The target was an acyl-CoA thioesterase from Asticcacaulis.

Target sequence: MTDILFSHTDKVRDSEVDMHQGVNNSIYLQYLQHARHEFLRSAGVDIDVYVPVVMEAHIKYQAFMTANDNYRVDIRVTRERLTWHFLSDIVNVGTGKVAVSSDLHVVFFKDRRPSREEVLKLKALETQPLDPIVQEGAKVFAGNPE

Starting minibinder sequence: MSRKEQLLELIDKIFSRGVSSIRVLFPPSYDEDGRPEGLPVNVEPEEEIDDPEVLRDFYDLKREFFGN

A model of the two together, with the target as the first chain:
């Protein structure tokens, strides 16, 4: 199977929840998109030159989260021809349960055409994974005295 | 409201009705500035929907959004 190449940890904001029903389902998709863009930037991809376009999305909701839950988006990537599968899970850090699992089919466009270039060097990333991002809301200062 | 925002509302409604998994298709299109974007054209359930009322609600929502 594939290794996690990138992780983004953050916290569910009060503004992102329905008062009675937990996180709005569309917000999970925004978490996935943000983490994907942070991953690409961290991997050195100029997304203004290699524009990532999601061509197909497979999304499964397995559990919901509530305000102030800490979550982690884990990204694994495989490639089939010009299609890059961003296998992206949102995990509730406190429970260890997957809230959302997804397979996002991405094609990179360069010069307004689909690119076949090796935009991500997956073997290199599997050997030296990128440092994770932990956002301010995830209690970084409380958990990591410096 | 943008088409992307409308899609997010559709997805929220679909999951709120008890559908647990979906597949969405976004063939490429180009905006006014010539930048590529995925334009949603279809949504399908990933698993069979056994509840007849949920099934009807899903396809009613799909019809309202995609016009099929």
């Amino acid at each position: 199977m594939t290794d996690i190449l990138f992780s983004h940890t953050d916290k569910v904001r009060d503004s992102e929840v329905d008062m009675h029903q937990g996180v709005n389902n569309s917000i999970y998709l925004q978490y996935l998109q943000h983490a994907r863009h942070e991953f690409l930037r961290s991997a050195g991809v100029d997304i203004d030159v290699y524009v990532p376009v999601v061509m197909e999305a497979h999304i499964k909701y397995q559990a919901f989260m509530t305000a102030n839950d800490n979550y982690r988006v884990d990204i694994r990537v495989t490639r089939e021809r010009l299609t890059w599968h961003f296998l992206s899970d949102i995990v509730n850090v406190g429970t260890g349960k997957v809230a959302v699992s997804s397979d996002l089919h991405v094609v990179f466009f360069k010069d307004r055409r689909p690119s076949r270039e090796e935009v991500l060097k997956l073997k290199a990333l599997e050997t030296q994974p990128l440092d994770p991002i932990v956002q301010e809301g995830a209690k970084v200062f409380a958990g990591n005295p410096e | 409201m943008s088409r992307k925002e409308q899609l997010l509302e559709l997805i929220d409604k679909i999951f709120s009705r008890g559908v647990s998994s979906i597949r969405v298709l976004f063939p490429p299109s180009y905006d006014e500035d010539g930048r590529p974007e995925g334009l949603p054209v279809n949504v399908e359930p990933e698993e069979e929907i056994d509840d007849p009322e949920v099934l009807r609600d899903f396809y009613d929502l799909k019809r309202e959004f995609f016009g099929n």

All structures and outcomes described here were computed, and none was measured in an experiment.

The first variant carried R23K/F26L, both in the binder's first strand. R23 lay against target E56 and H58, while F26 covered target V54 through A57 and made a backbone hydrogen bond to M55. Predicted binding deteriorated sharply versus the starting design, which remained the running best. The complex could not be modelled with confidence. Leucine may have been too small to replace the broad aromatic ring, but the lysine could also have been responsible.

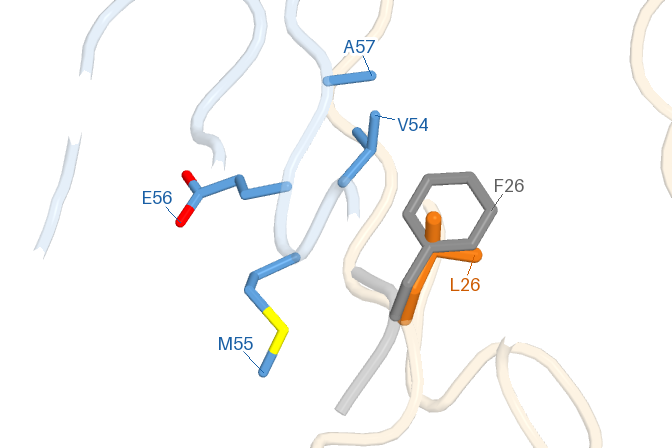
F26L beside target V54, M55, E56 and A57, with the old side chain in gray, the new one in orange and target residues in blue. In every panel, a dashed line is a polar contact in that particular model; the text goes by what most predictions agree on, which may be fewer bonds.

I11L/R23L changed a residue in the binder's first helix that rested on target L29, along with the arginine on target E56 and H58. This variant was predicted to fall far short of the running best. L23 kept the same neighbors, but L11 only grazed L29, and binder D12 no longer packed against target N25. A looser helix or the loss of positive charge near E56 could each account for the result.

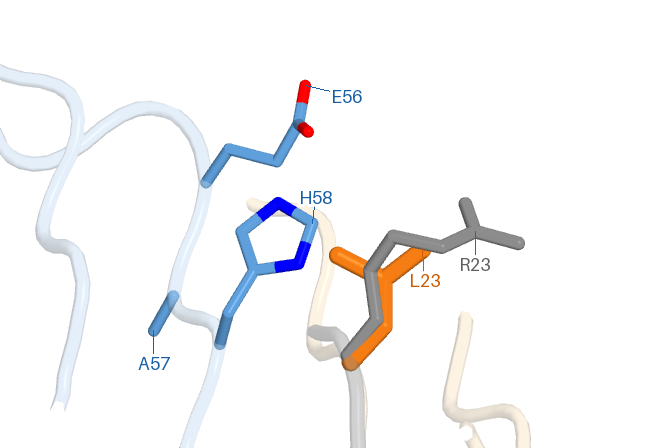
R23L beside target E56, A57 and H58.

V24L altered a first-strand residue whose backbone was hydrogen-bonded to target A57. Relative to the running best, the edit seemed to strongly disfavor complex formation in the model. The backbone bond survived, yet binder L8 lost target L29, and binder D12 lost packing and a hydrogen bond with target N25. Leucine branches farther from the backbone than valine, and that shape may have disturbed how the helix sat beside the strand.

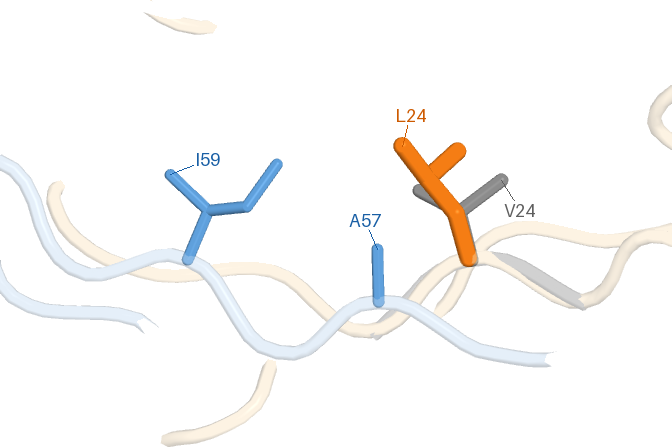
V24L beside target A57 and I59.

In D12Y/I22L, the original helix aspartate hydrogen-bonded to both the backbone and side chain of target N25, and the strand isoleucine paired through its backbone with target I59. Computed binding dropped steeply versus the running best. L22 kept the pairing, while Y12 lay against target Q21 and N25 without the hydrogen bonds. Binder I11 also lost target L29, and binder F15 lost N25. A bulky ring plausibly suited this polar site poorly, though I22L was not tested separately.

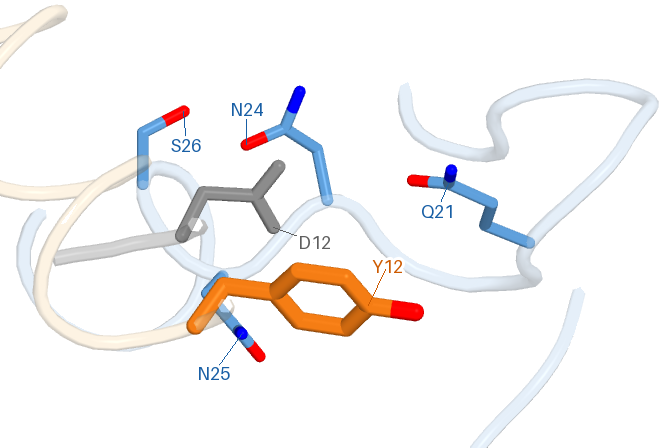
D12Y beside target Q21, N24, N25 and S26.

F15Q replaced a helix phenylalanine nestled among target N25, I59 and Y61. The variant underperformed the running best in predicted binding. Q15 retained only Y61, binder I11 traded target L29 for Y61, and the salt bridge from binder E47 to target K60 disappeared. A flexible polar side chain probably filled this largely hydrophobic patch less well than the ring had.

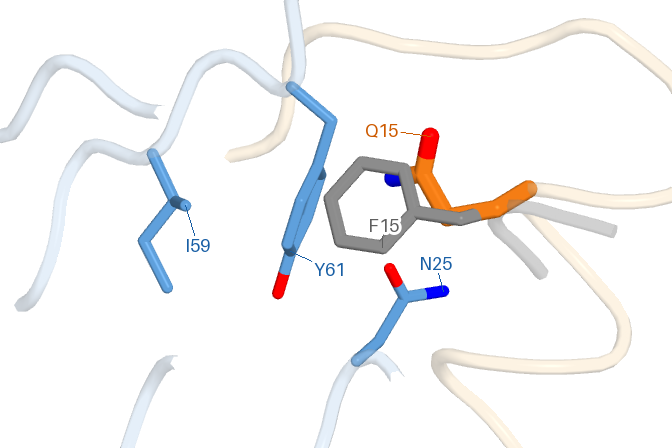
F15Q beside target N25, I59 and Y61.

V43I added a methyl group at a position in the binder's second strand that had no stable contact with the target. The edit was predicted to favor complex formation, and this variant became the running best. I43 also stayed off the target, but binder R35 gained a salt bridge to target D48. The effect was presumably indirect, perhaps through better packing within the binder.

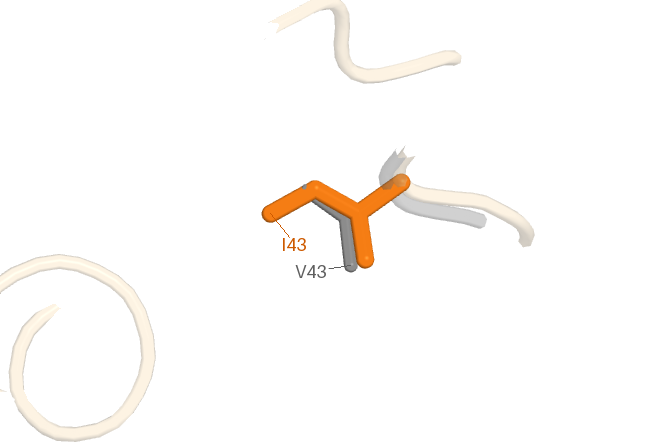
V43I, with no target residue near enough to draw.

V24Y/Y30E changed the valine paired with target A57 and a first-strand tyrosine that lay against target R112 and hydrogen-bonded to its backbone. Predicted binding was much weaker than for the running best, which kept only V43I. No reliable bound arrangement emerged. Tyrosine may have crowded position 24, and glutamate, despite a charge that complements arginine, lacks the flat ring of Y30. Their effects could not be separated.

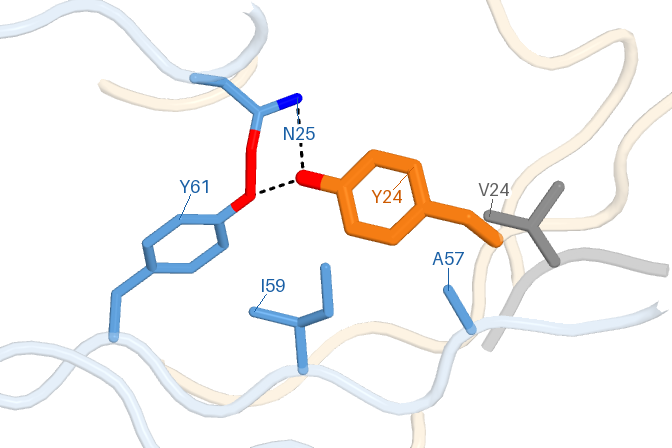
V24Y beside target N25, A57, I59 and Y61.

E48D shortened an acidic residue in a binder loop that made no lasting contact with the target. The variant roughly matched the running best in modelled binding and was not adopted. The aspartate likewise stayed clear of the target, so keeping the charge on a shorter side chain probably changed little.

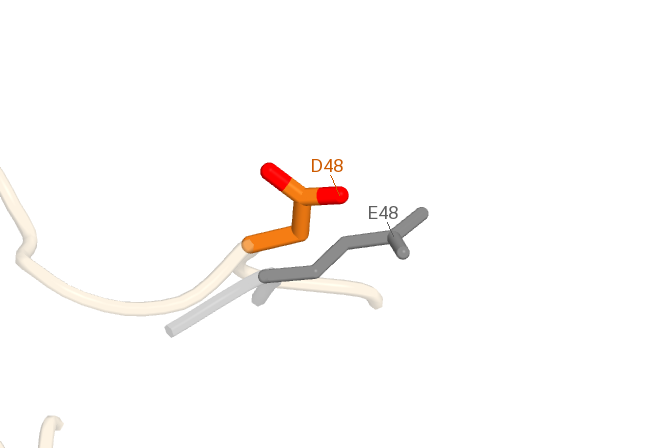
E48D, with no target residue near enough to draw.

P28N replaced a first-strand proline that sat against target M55 and F109. Relative to the running best, it appeared to weigh heavily against complex formation in the prediction. N28 touched M55 alone, and binder Y30 took up contact with F109. Binder F26 lost target E56, binder P36 lost target V51, and the bridge from binder R35 to target D48 broke. Proline's rigid, nonpolar ring likely both suited the hydrophobic surface and held nearby residues in place.

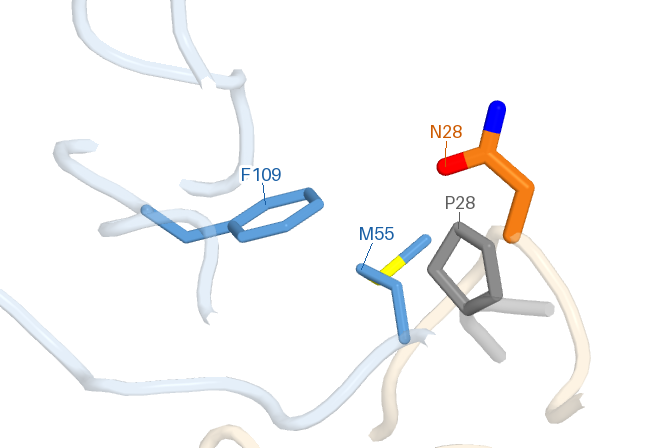
P28N beside target M55 and F109.

V24A/E37D shortened the valine paired with target A57 and a second-strand glutamate that just brushed target V53. Computed binding worsened greatly versus the running best. A24 kept its backbone bond, but D37 had no stable target contact. Binder L8 lost target L29, F26 lost target E56, and Y30 lost its hydrogen bond to target R112. Alanine may have left too little bulk to support the interface, although E37D could have contributed.

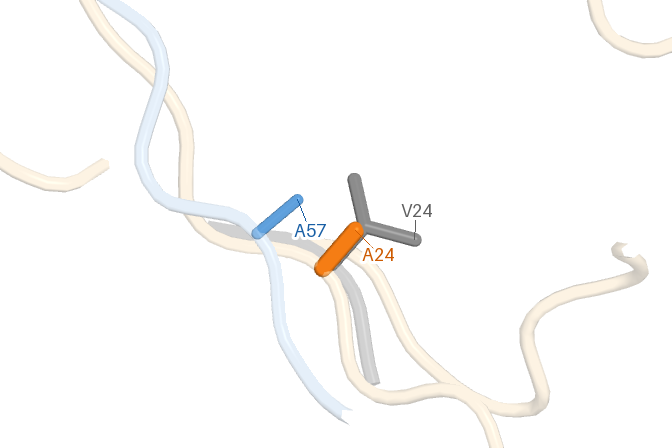
V24A beside target A57.

V19I/V24I enlarged a binder loop valine with no consistent target contact and the valine paired with target A57. The variant was predicted to bind about as well as the running best, which stayed unchanged. I19 remained off the target, and I24 preserved the backbone bond. Isoleucine, like valine, branches at the beta carbon and favors strands. That shared shape may explain why it was tolerated at position 24 when the leucine, tyrosine and alanine variants fared poorly.

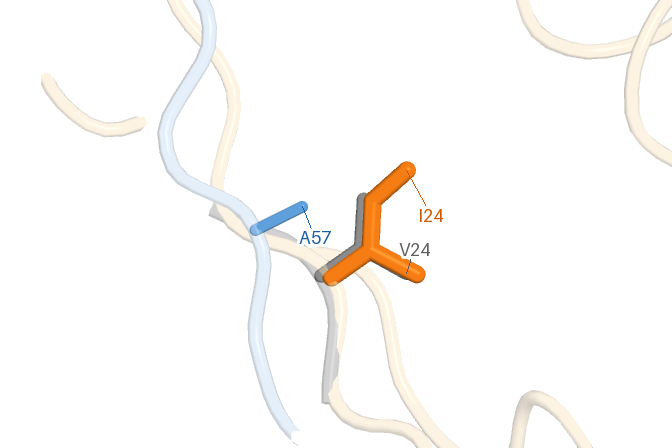
V24I beside target A57.

D12L/S21W changed the aspartate hydrogen-bonded to target N25 and a first-strand serine lying against target K60. The pair seemed to strongly disfavor the modelled complex relative to the running best. The binder could not be placed on the target with confidence. Leucine's side chain cannot form the aspartate's hydrogen bonds, and tryptophan may have been too large beside K60, so either edit was a plausible cause.

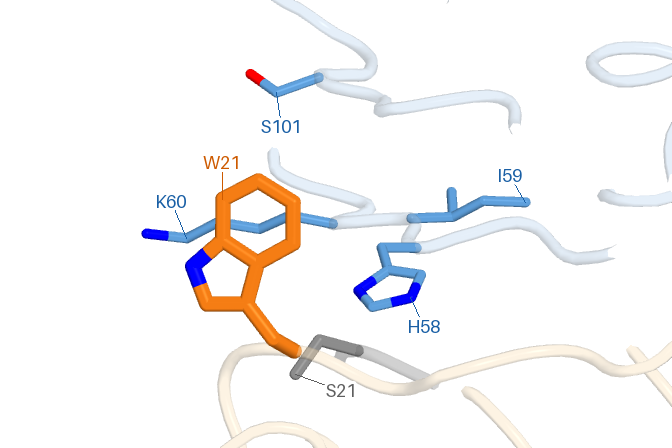
S21W beside target H58, I59, K60 and S101.

I11Y put an aromatic residue at the helix position that rested on target L29. Predicted binding fell far below that of the running best. With no trustworthy model of the complex, the new contacts were unknown. Together with the earlier variant containing I11L, this suggested a site sensitive to side-chain shape, with little room for a large ring.

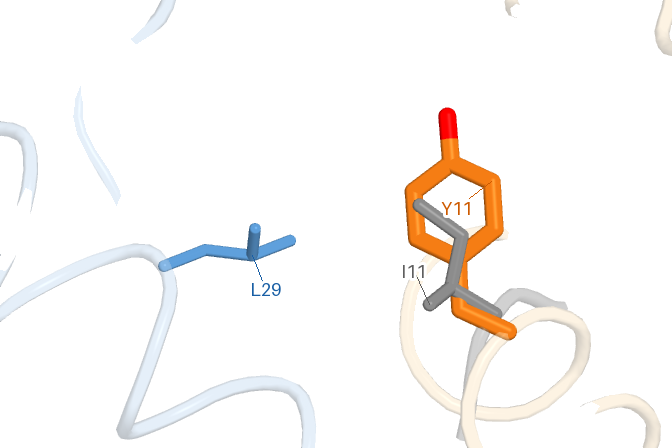
I11Y beside target L29.

D12E/E47V lengthened the aspartate bonded to target N25 and replaced the binder loop glutamate that formed a salt bridge with target K60. The variant trailed the running best in computed binding. E12 packed against N25 and still hydrogen-bonded to it, though no longer to its backbone, while V47 made no lasting target contact. Either the altered reach at position 12 or the missing charge pair could have caused the decline.

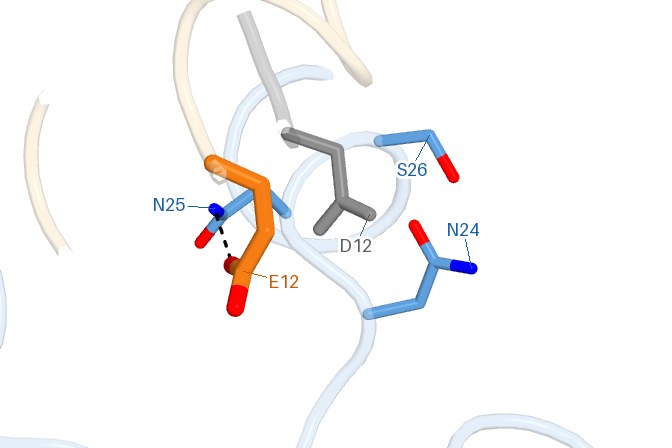
D12E beside target N24, N25 and S26.

P27E/E48D changed a first-strand proline that only skimmed target M55 and the binder loop glutamate that lay off the target. The edits were predicted to strongly favor complex formation, and this variant became the running best, with V43I retained. E27 still only skimmed M55, and binder D48 stayed off the target, so the contacts did not explain the gain. Because E48D alone had made little difference, P27E was the likelier cause. Replacing proline restores a backbone NH and may have let the strand adopt a better shape.

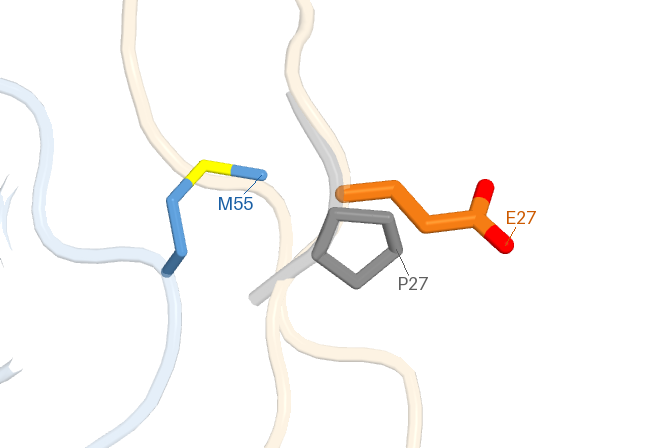
P27E beside target M55.

L25Y enlarged a first-strand leucine that lay against target E56. Modelled binding deteriorated severely versus the new running best. No dependable complex was obtained, leaving the cause uncertain. The longer, rigid tyrosine may have been hard to accommodate where the binder and target strands met.

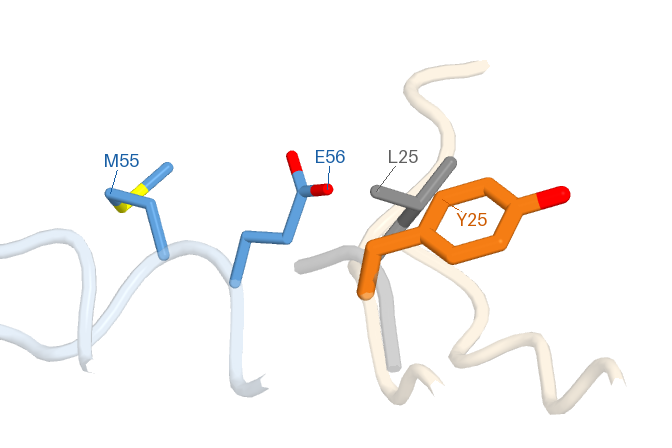
L25Y beside target M55 and E56.

G38A added a side chain to a second-strand glycine in faint contact with target V53 and V54. The variant was about level with the running best in predicted binding and was not kept. A38 packed against V54, suggesting that there was room for a methyl group but little to gain from it.

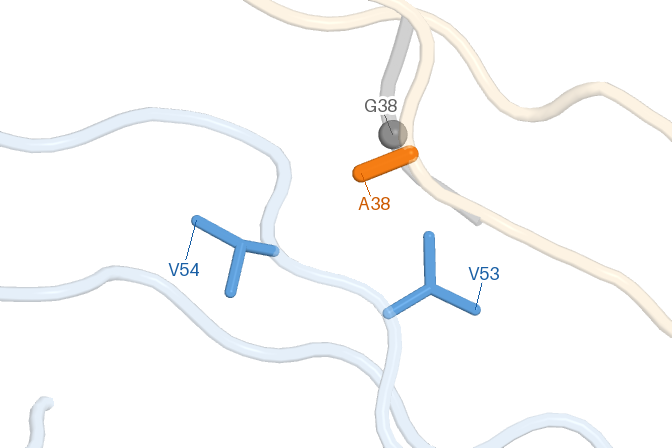
G38A beside target V53 and V54.

The best design overall carried P27E/V43I/E48D and was predicted to bind far better than the starting design, with a confidently modelled interface.

Final sequence: MSRKEQLLELIDKIFSRGVSSIRVLFEPSYDEDGRPEGLPVNIEPEEDIDDPEVLRDFYDLKREFFGN

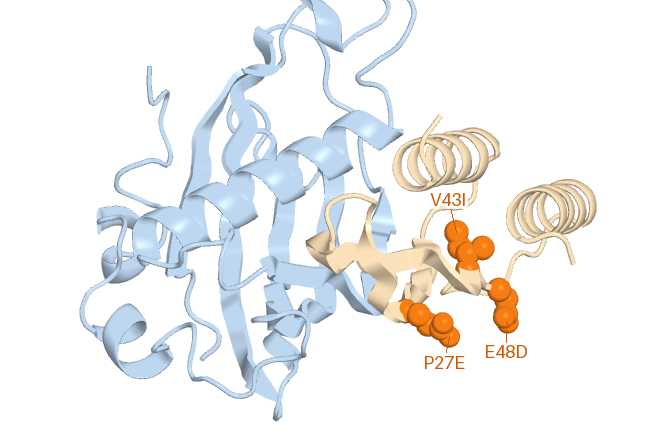
The whole final complex, with the target in pale blue, the binder in pale orange and the side chains that differ from the start as orange spheres.

For this target, the predictions favored a binder strand whose backbone paired with target M55, A57, I59 and Y61, through binder positions 26, 24, 22 and 20. Position 24 did best with a beta-branched valine or isoleucine, position 25 with leucine rather than tyrosine, and position 28 with proline against target M55 and F109. The best design also kept aromatic residues at 26 and 30, on target V54 through E56 and on R112, and an arginine at 23 near target E56. These three were only ever changed alongside other edits.

On the binder's helix, the predictions favored isoleucine at 11 against target L29, phenylalanine at 15 against target I59 and Y61 and, less certainly, aspartate at 12 to hydrogen-bond with target N25. Salt bridges from binder R35 to target D48 and from binder E47 to target K60 completed the modelled interface. The predictions argued against bulky replacements at tight sites and polar replacements on hydrophobic patches. They favored leaving the main contacts intact, as the computed gains came from positions with little or no target contact, namely isoleucine at 43 and, most likely, glutamate in place of proline at 27.